The starting design was a 65-residue minibinder with two helices, modelled against a bacterial pyridoxamine 5'-phosphate oxidase N-terminal domain-containing protein. Its first helix lay across helices, strands and loops of the target and supplied most of the interface.

Target sequence: MSVRSNLKEVVLEYLNNHNTMTVATTDGNTPWAATVFYANDGFTLYFISNPKICLHCQNISRNPRVAITIDEDYRLQDLNDWKKVKGIQMLGIAEMLTREDEISTAVKAYAKKYPFTAPYLKSMFAFPHIIPFLNRLTKRLKVVPDFSASSENRFYKVTPQKVWFVDNETSFEKRQEVPFKEMDHGKGDPS

Starting binder sequence: SKEIRMILQLKKKIIQAAKFFVVDRYLQGKGQDGGDEIKRNFERQMSFLNSQEDQVDEAIKEYSN

Co-folded model of the target and the binder:
């Protein structure tokens, strides 16, 4: 197994085990950073935001280039605690999803990572009849969608262009570029 | 009946999932311009969903016997 294949697997595991990311966006002049929950399918990231409210969505509509960080705070109480520091940096292209097949993939990624969200996401994006049906069966109580903004939520996708991994245990001085594309290309890395 | 309880439990799960997305939306927006309105919307949405969950919980108790 090559060093690049092992690094790819390590970073995928890091992605699978984290829940929030910071998304850096800009309108071309002013930078903005927002923290969002995410799910992933491989190195492709998904998040849900309301484009009418969120500044990062407004920025993405004007400039789809984003930077991503995924990391965690470490309590540094011991001389060697700095070696625990790890994190992902990514450059990517963000876009709102409008196609049903891409939305279905995003729903599956969320349901896999956050199983408790599956009934809501399916009712909102895949099976609009579930809530009316349940309400008919238990006519005394209606479950309503989020009354102010749930119909305005949209999935966003971040397609990675470059991915780096910081791991102070293995390489303090230098972040490592992750070979996230398929290895069958054989012609070199897309870095 | 058991069928009604199962349907009510599914409704409860949908409400709980909706709360997660209400929290997520608040976290995304709280630091930007218009943050006060975003906070008021969050509080309103959570109050509504908490009330709906309370009603579902009461209905579940009604069908527990």
């Amino acid at each position: 197994m090559s060093v690049r294949s092992n690094l790819k697997e390590v970073v995928l595991e890091y992605l699978n085990n984290h829940n929030t990311m910071t998304v850096a966006t800009t309108d071309g002049n002013t930078p903005w950073a927002a923290t969002v929950f995410y799910a992933n399918d491989g190195f492709t990231l998904y998040f849900i935001s309301n484009p009418k409210i969120c500044l990062h969505c407004q920025n993405i509509s004007r400039n789809p280039r984003v930077a991503i960080t995924i990391d965690e705070d470490y309590r540094l109480q011991d001389l060697n605690d700095w070696k625990k520091v790890k994190g992902i940096q990514m450059l990517g292209i963000a876009e709102m999803l409008t196609r049903e097949d891409e939305i279905s993939t995003a729903v599956k990624a969320y349901a896999k990572k956050y199983p408790f969200t599956a009934p809501y996401l399916k009712s909102m994006f895949a099976f609009p009849h579930i809530i009316p049906f349940l309400n008919r069966l238990t006519k005394r109580l209606k479950v309503v969608p989020d009354f102010s903004a749930s119909s305005e939520n949209r999935f966003y996708k971040v397609t990675p262009q470059k991915v780096w991994f910081v791991d102070n245990e293995t390489s303090f001085e230098k972040r490592q570029e992750v070979p996230f594309k398929e290895m069958d290309h054989g012609k070199g890395d897309p870095s | 009946s058991k069928e009604i309880r199962m349907i009510l439990q599914l409704k409860k799960k949908i409400i709980q999932a909706a709360k997660f997305f209400v929290v997520d939306r608040y976290l995304q927006g709280k630091g930007q311009d218009g943050g006060d309105e975003i906070k008021r919307n969050f509080e309103r949405q959570m109050s509504f969903l908490n009330s709906q969950e309370d009603q579902v919980d009461e209905a579940i108790k009604e069908y527990s016997n």

Near the beginning of that helix, the binder's Ile7, Leu10 and Lys11 gathered around target Leu134. In the middle, binder Phe20 and Phe21 met a largely aromatic surface that included the target's Phe37, Phe116 and Tyr120. Farther along, binder Gln28 and the loop residue Gln32 made hydrogen bonds within the target segment from Ile48 to His56. All structures and outcomes were computed rather than measured, with each mutation judged by how a structure prediction rated the interface.

Trial 1 combined F20I + L27E, and the variant ranked far worse than the start. Binder Phe20 had rested against the target's Phe37, Phe116 and Thr117, while binder Leu27 had only grazed Phe37. The variant could not be placed reliably on the target. Losing the aromatic ring or adding a charge near a nonpolar surface could each have contributed.

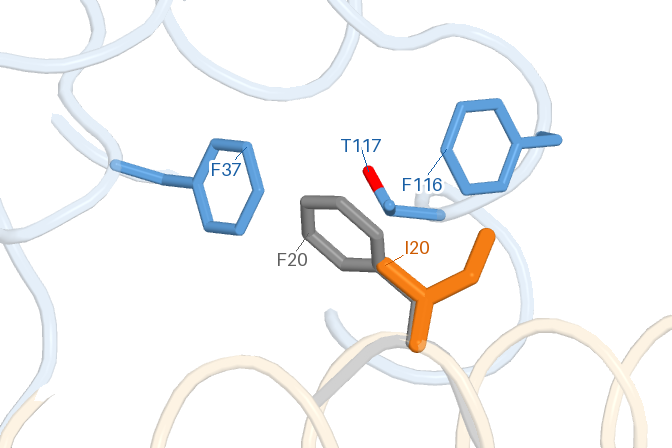
F20I is laid onto the earlier pose near target Phe37, Phe116 and Thr117, with the old side chain gray, the new one orange and target residues blue. Each close-up shows one of several predicted models, with close polar atoms joined by dashes; the text follows the consensus of the predictions, so the two can differ.

Trial 2, Y63A, left the ranking about the same. Neither tyrosine nor alanine at this position on the binder's second helix kept a consistent contact with the target, which may explain the tolerance. Contacts appeared elsewhere, between binder Leu8 and target Leu141 and between binder Ala18 and target Phe147, but the start remained the current lead.

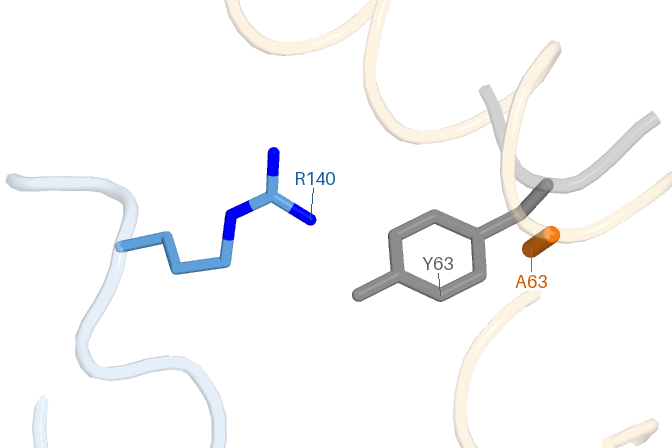
Y63A is shown with target Arg140.

In trial 3, F20L gave a poorer predicted binder. No dependable binding pose emerged, so the leucine's contacts could not be read. Leucine is hydrophobic but lacks a flat ring, and the result suggested that hydrophobicity alone was not enough beside the target's Phe37 and Phe116.

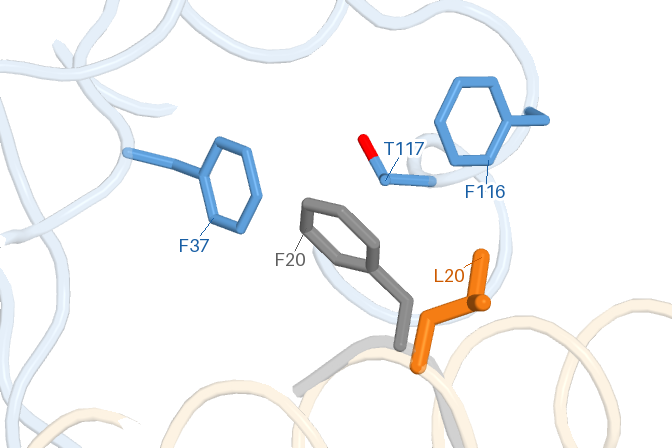
F20L is shown with target Phe37, Phe116 and Thr117.

Trial 4 introduced A18E, which ranked higher and became the current lead. Both alanine and glutamate lay against target Tyr120 from the middle of the first helix. The longer side chain may have covered more of the ring or offered a favorable polar surrounding, but no new hydrogen bond appeared, and the contacts did not settle the reason.

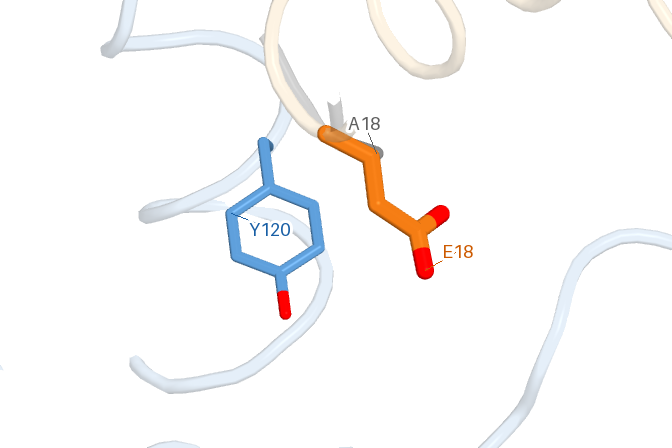
A18E is shown beside target Tyr120.

L8M, in trial 5, was predicted to weaken binding. In the current lead, binder Leu8 touched target Val144, and methionine reached both Val144 and Thr138. The wider reach brought no benefit, perhaps because a flexible methionine costs more to hold in place than a branched leucine.

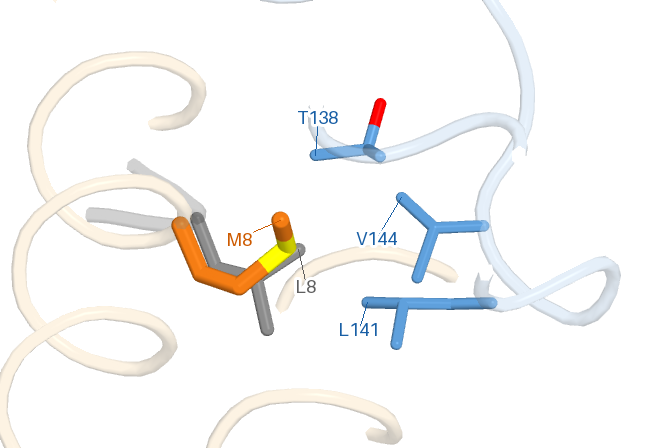
L8M is shown with target Thr138, Leu141 and Val144.

Trial 6 paired I7M + E18V and ranked lower. Binder Ile7 had contacted the target's Leu137 and Thr138, whereas methionine met Leu134 and Leu137. Valine, like the glutamate it replaced, stayed against target Tyr120. Elsewhere the binder gained contacts with target Phe37 and Tyr114 but lost some with Asn50, Ile53 and Val144. Valine's low preference for helices may have mattered, although the two mutations were not tested separately.

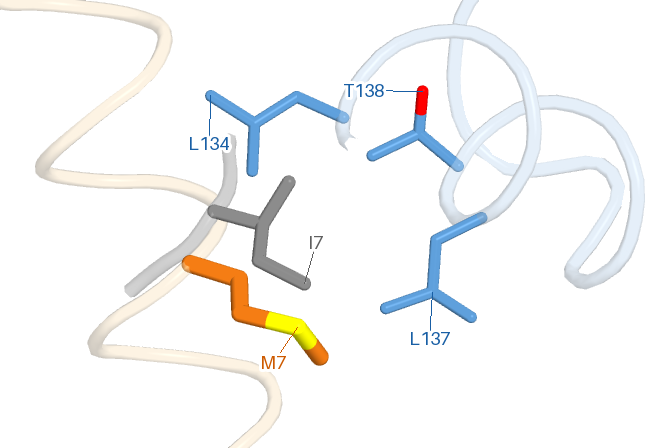
I7M is shown with target Leu134, Leu137 and Thr138.

With L8D + F20D, trial 7 produced a far poorer predicted binder, for which no pose could be trusted. Binder Leu8 had faced target Val144, and binder Phe20 the patch around target Phe37 and Phe116. Burying a charged aspartate at either site would strip it of water with little in return, a plausible cause of the large drop.

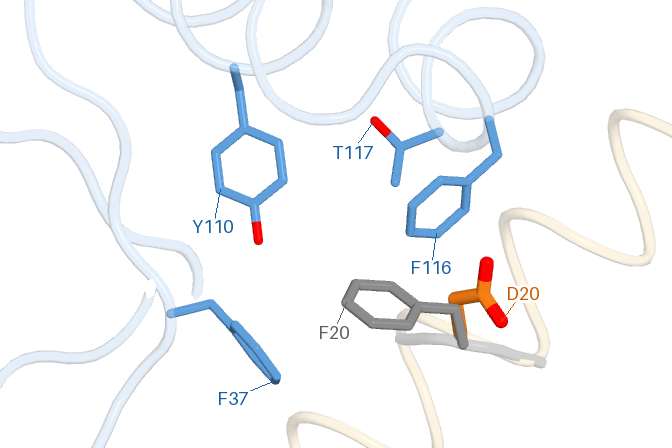
F20D is laid onto the earlier pose among target Phe37, Tyr110, Phe116 and Thr117.

Trial 8, A17G + G29I, ranked far better, and both mutations joined A18E in the current lead. Binder Ala17 had pressed against target Thr117 and Tyr120, while glycine only skimmed Phe116 and Tyr120. At the end of the first helix, binder Gly29 had lacked a regular partner, but isoleucine reached target Ile53 and Cys54. Contacts of binder Arg25 with target Asn50 and binder Ile38 with target Ile53 disappeared. The gain could have come from the new hydrophobic contact, from extra room at position 17, or from both.

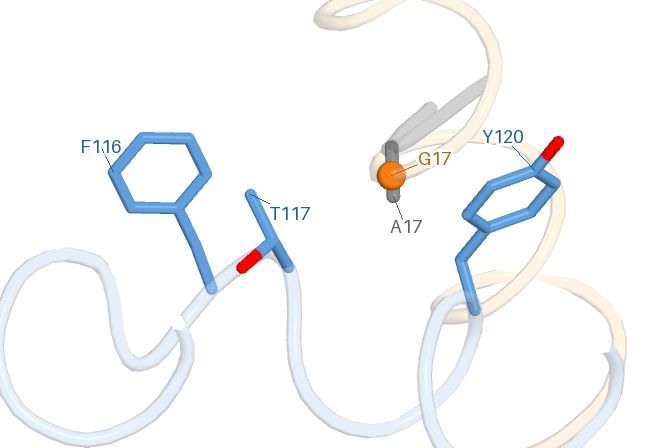
A17G is shown with target Phe116, Thr117 and Tyr120.

In trial 9, F21W was predicted to weaken binding greatly. Binder Phe21 had nestled among the target's Ile48, Tyr110, Thr117, Tyr120 and Leu121, and tryptophan retained only Ile48 and Tyr120. The larger ring system apparently fitted this pocket poorly, and a new contact between binder Leu8 and target Leu141 did not compensate.

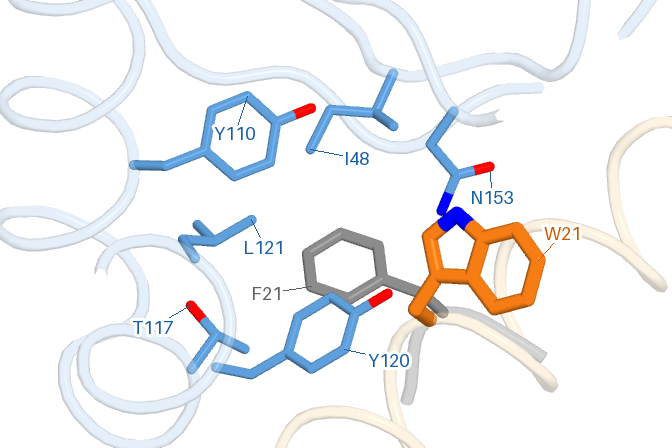
F21W is shown with target Ile48, Tyr110, Thr117, Tyr120, Leu121 and Asn153.

Trial 10 tested I29V + Q32M and ranked far lower. The shorter valine kept target Ile53 but lost Cys54. Binder Gln32 had lain against target Trp32 and Leu55 and hydrogen-bonded to the backbone of Ile53 and Leu55. Methionine, which has no amide, kept only the Trp32 contact. Binder Gln28 also lost its hydrogen bond to target His56, so the pair seemed to loosen this whole end of the interface.

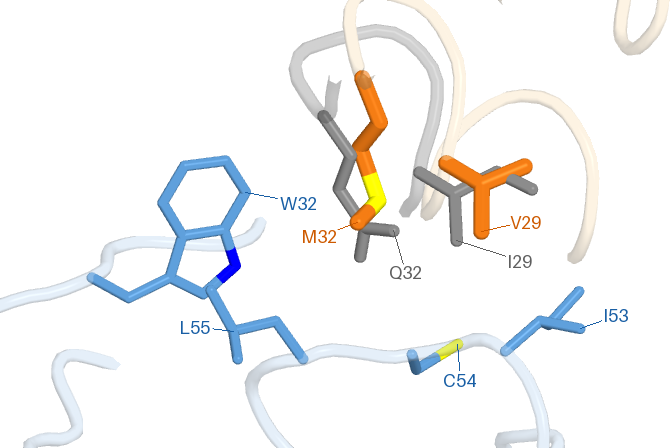
I29V + Q32M is shown with target Trp32, Ile53, Cys54 and Leu55.

I7A gave a better predicted binder in trial 11 and was carried into the current lead. Alanine touched target Leu137, just as isoleucine had. Nearby, binder Leu8 gained target Leu141, while binder Lys11 lost target Val144. A smaller side chain may have let this end of the helix settle more comfortably.

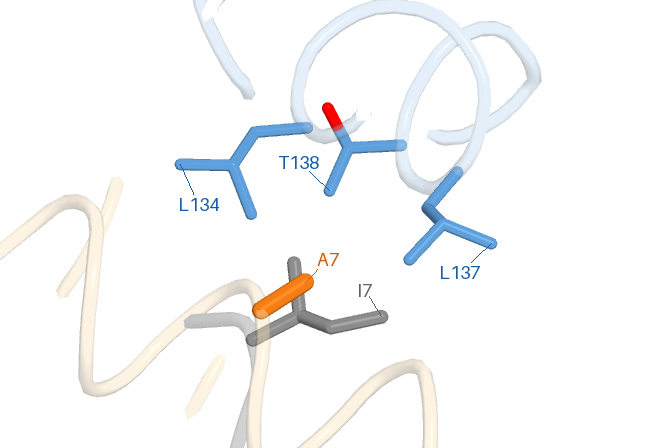
I7A is shown with target Leu134, Leu137 and Thr138.

Trial 12, Q32A, ranked worse. Alanine made no lasting contact, giving up the glutamine's backbone hydrogen bonds and its packing with target Trp32 and Leu55. Binder Ile29 also lost target Ile53, although binder Gln28 gained packing with target Ser49. This single mutation supported a role for the glutamine in anchoring the binder's loop.

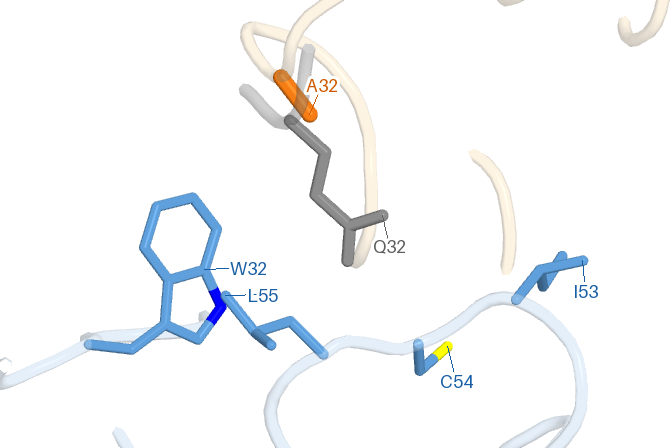
Q32A is shown with target Trp32, Ile53, Cys54 and Leu55.

The pair I4F + A7L ranked lower in trial 13. Binder position 4 stayed at the fringe of the interface near target Leu137 with either side chain. Leucine at position 7 added target Leu134 to the alanine's Leu137 contact, but binder Lys11 exchanged Leu134 for Val144. Binder Ile14 lost target Ser123, and binder Arg25 lost a hydrogen bond to target Asn153. Added bulk may have shifted the helix, in keeping with the I7A result.

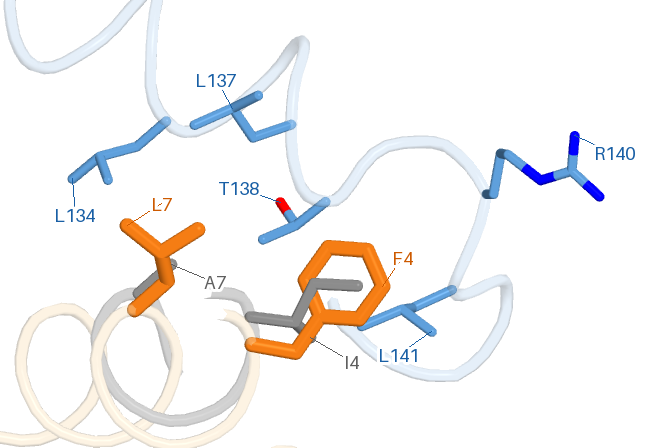
I4F + A7L is shown with target Leu134, Leu137, Thr138, Arg140 and Leu141.

In trial 14, R25Q left predicted binding essentially unchanged and was not kept. Binder Arg25 had contacted the target's Ser49, Asn50 and Ile53, with hydrogen bonds to Asn153 and the Ile48 backbone. Glutamine kept Ile53 and bonded to the Asn50 backbone instead, which was apparently an adequate substitute.

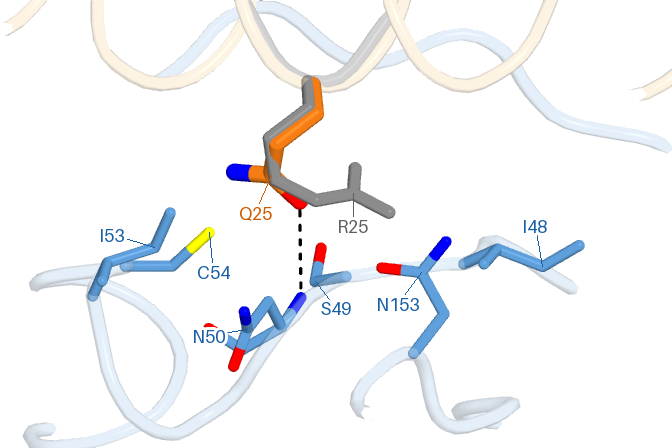
R25Q is shown with target Ile48, Ser49, Asn50, Ile53, Cys54 and Asn153.

Trial 15 made G17Y, and the variant ranked far worse. Glycine had only brushed the target's Phe116, Thr117 and Tyr120, whereas tyrosine sat against Phe116 and Thr117. There was probably too little room for a large ring where the binder's helix passed the target's.

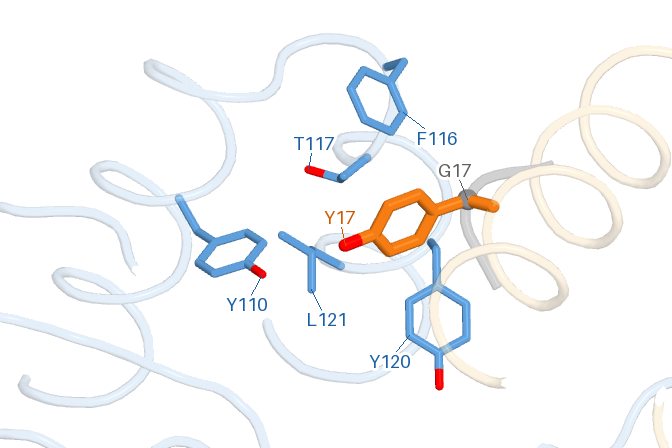
G17Y is shown with target Tyr110, Phe116, Thr117, Tyr120 and Leu121.

Q32S, in trial 16, was a poorer predicted binder. Like alanine, serine held no stable contact with the target. It can form hydrogen bonds, but was probably too short to reach the backbone of target Ile53 and Leu55 as glutamine had.

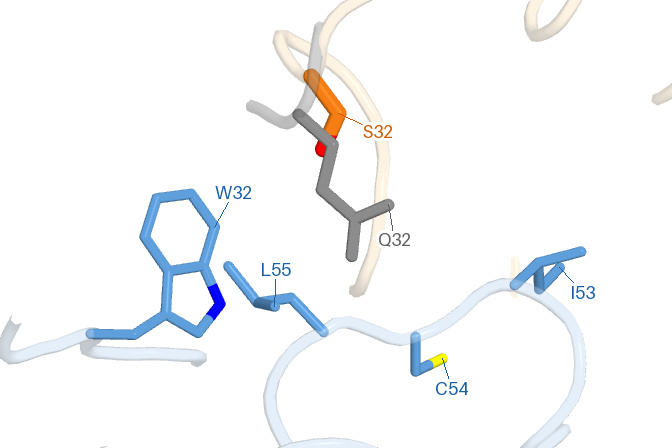
Q32S is shown with target Trp32, Ile53, Cys54 and Leu55.

Trial 17, E3K, ranked about level with the current lead and was not carried forward. Both side chains, near the binder's N-terminus, made only glancing contact with target Leu137. The reversed charge was probably too peripheral to matter.

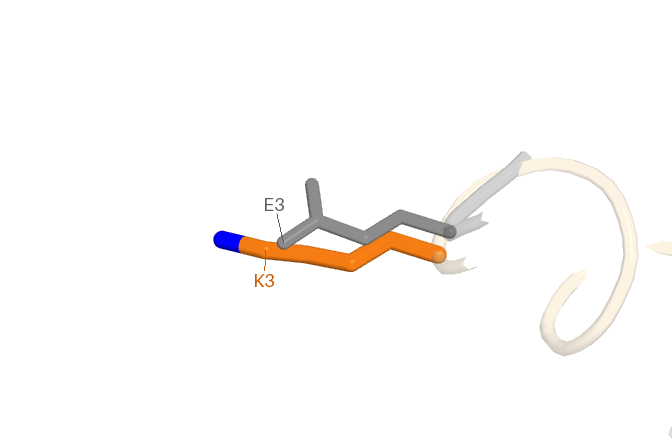
E3K is shown with no target residue close enough to be drawn.

In trial 18, I29W ranked far lower. Isoleucine had contacted both Ile53 and Cys54 of the target, while tryptophan met only Ile53. Binder Gln32 lost its packing with target Leu55 and binder Arg25 its hydrogen bond to target Asn153, although binder Phe20 gained target Tyr114. The bulky ring seemed to disturb the neighboring contacts.

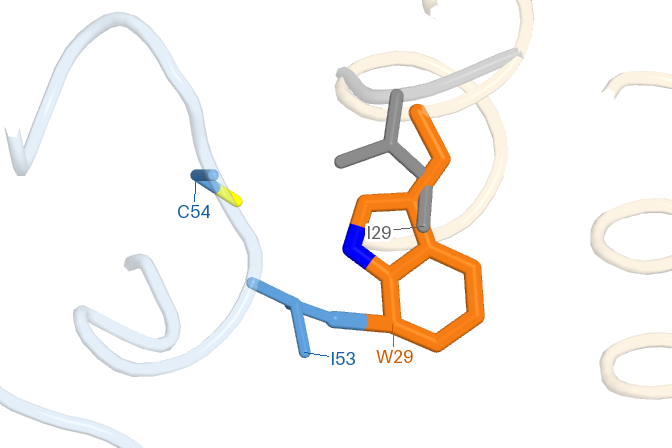
I29W is shown with target Ile53 and Cys54.

The best design overall was the one from trial 11. It carried I7A + A17G + A18E + G29I, ranked far better than the start, and had a confidently predicted interface.

Final binder sequence: SKEIRMALQLKKKIIQGEKFFVVDRYLQIKGQDGGDEIKRNFERQMSFLNSQEDQVDEAIKEYSN

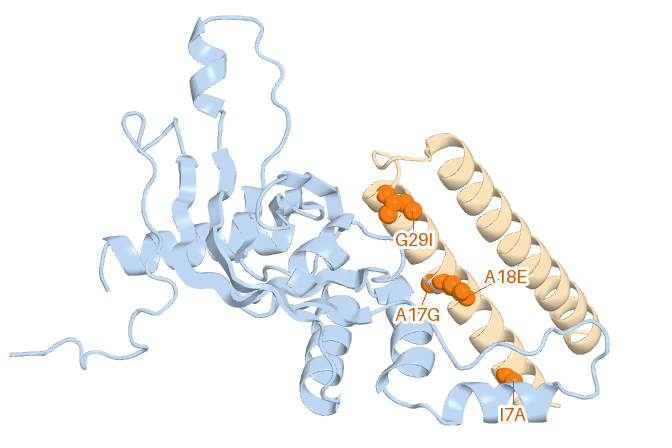
The final complex is shown with the target pale blue, the binder pale orange and the side chains that differ from the start as orange spheres.

Against this target, the predictions favored a helix centered on phenylalanines at binder positions 20 and 21, the first against target Phe37 and Phe116 and the second in the pocket lined by Ile48, Tyr110 and Tyr120. They also favored Gln32 in the binder's loop, long and polar enough to bond to the target backbone. Small residues suited binder positions 7 and 17, and isoleucine suited position 29, although Gly17 and Ile29 improved the ranking as a pair and were never introduced separately. Leucine was preferred at position 8 and glutamate at position 18. Binder Lys11, Asp24 and Gln28 supplied further modelled hydrogen bonds but were never varied, while positions 3, 25 and 63 tolerated the substitutions tried. The predictions disfavored replacing either central phenylalanine, shortening Gln32, or placing large rings at positions 17 and 29, and both variants that put methionine or leucine at position 7 alongside another mutation ranked lower.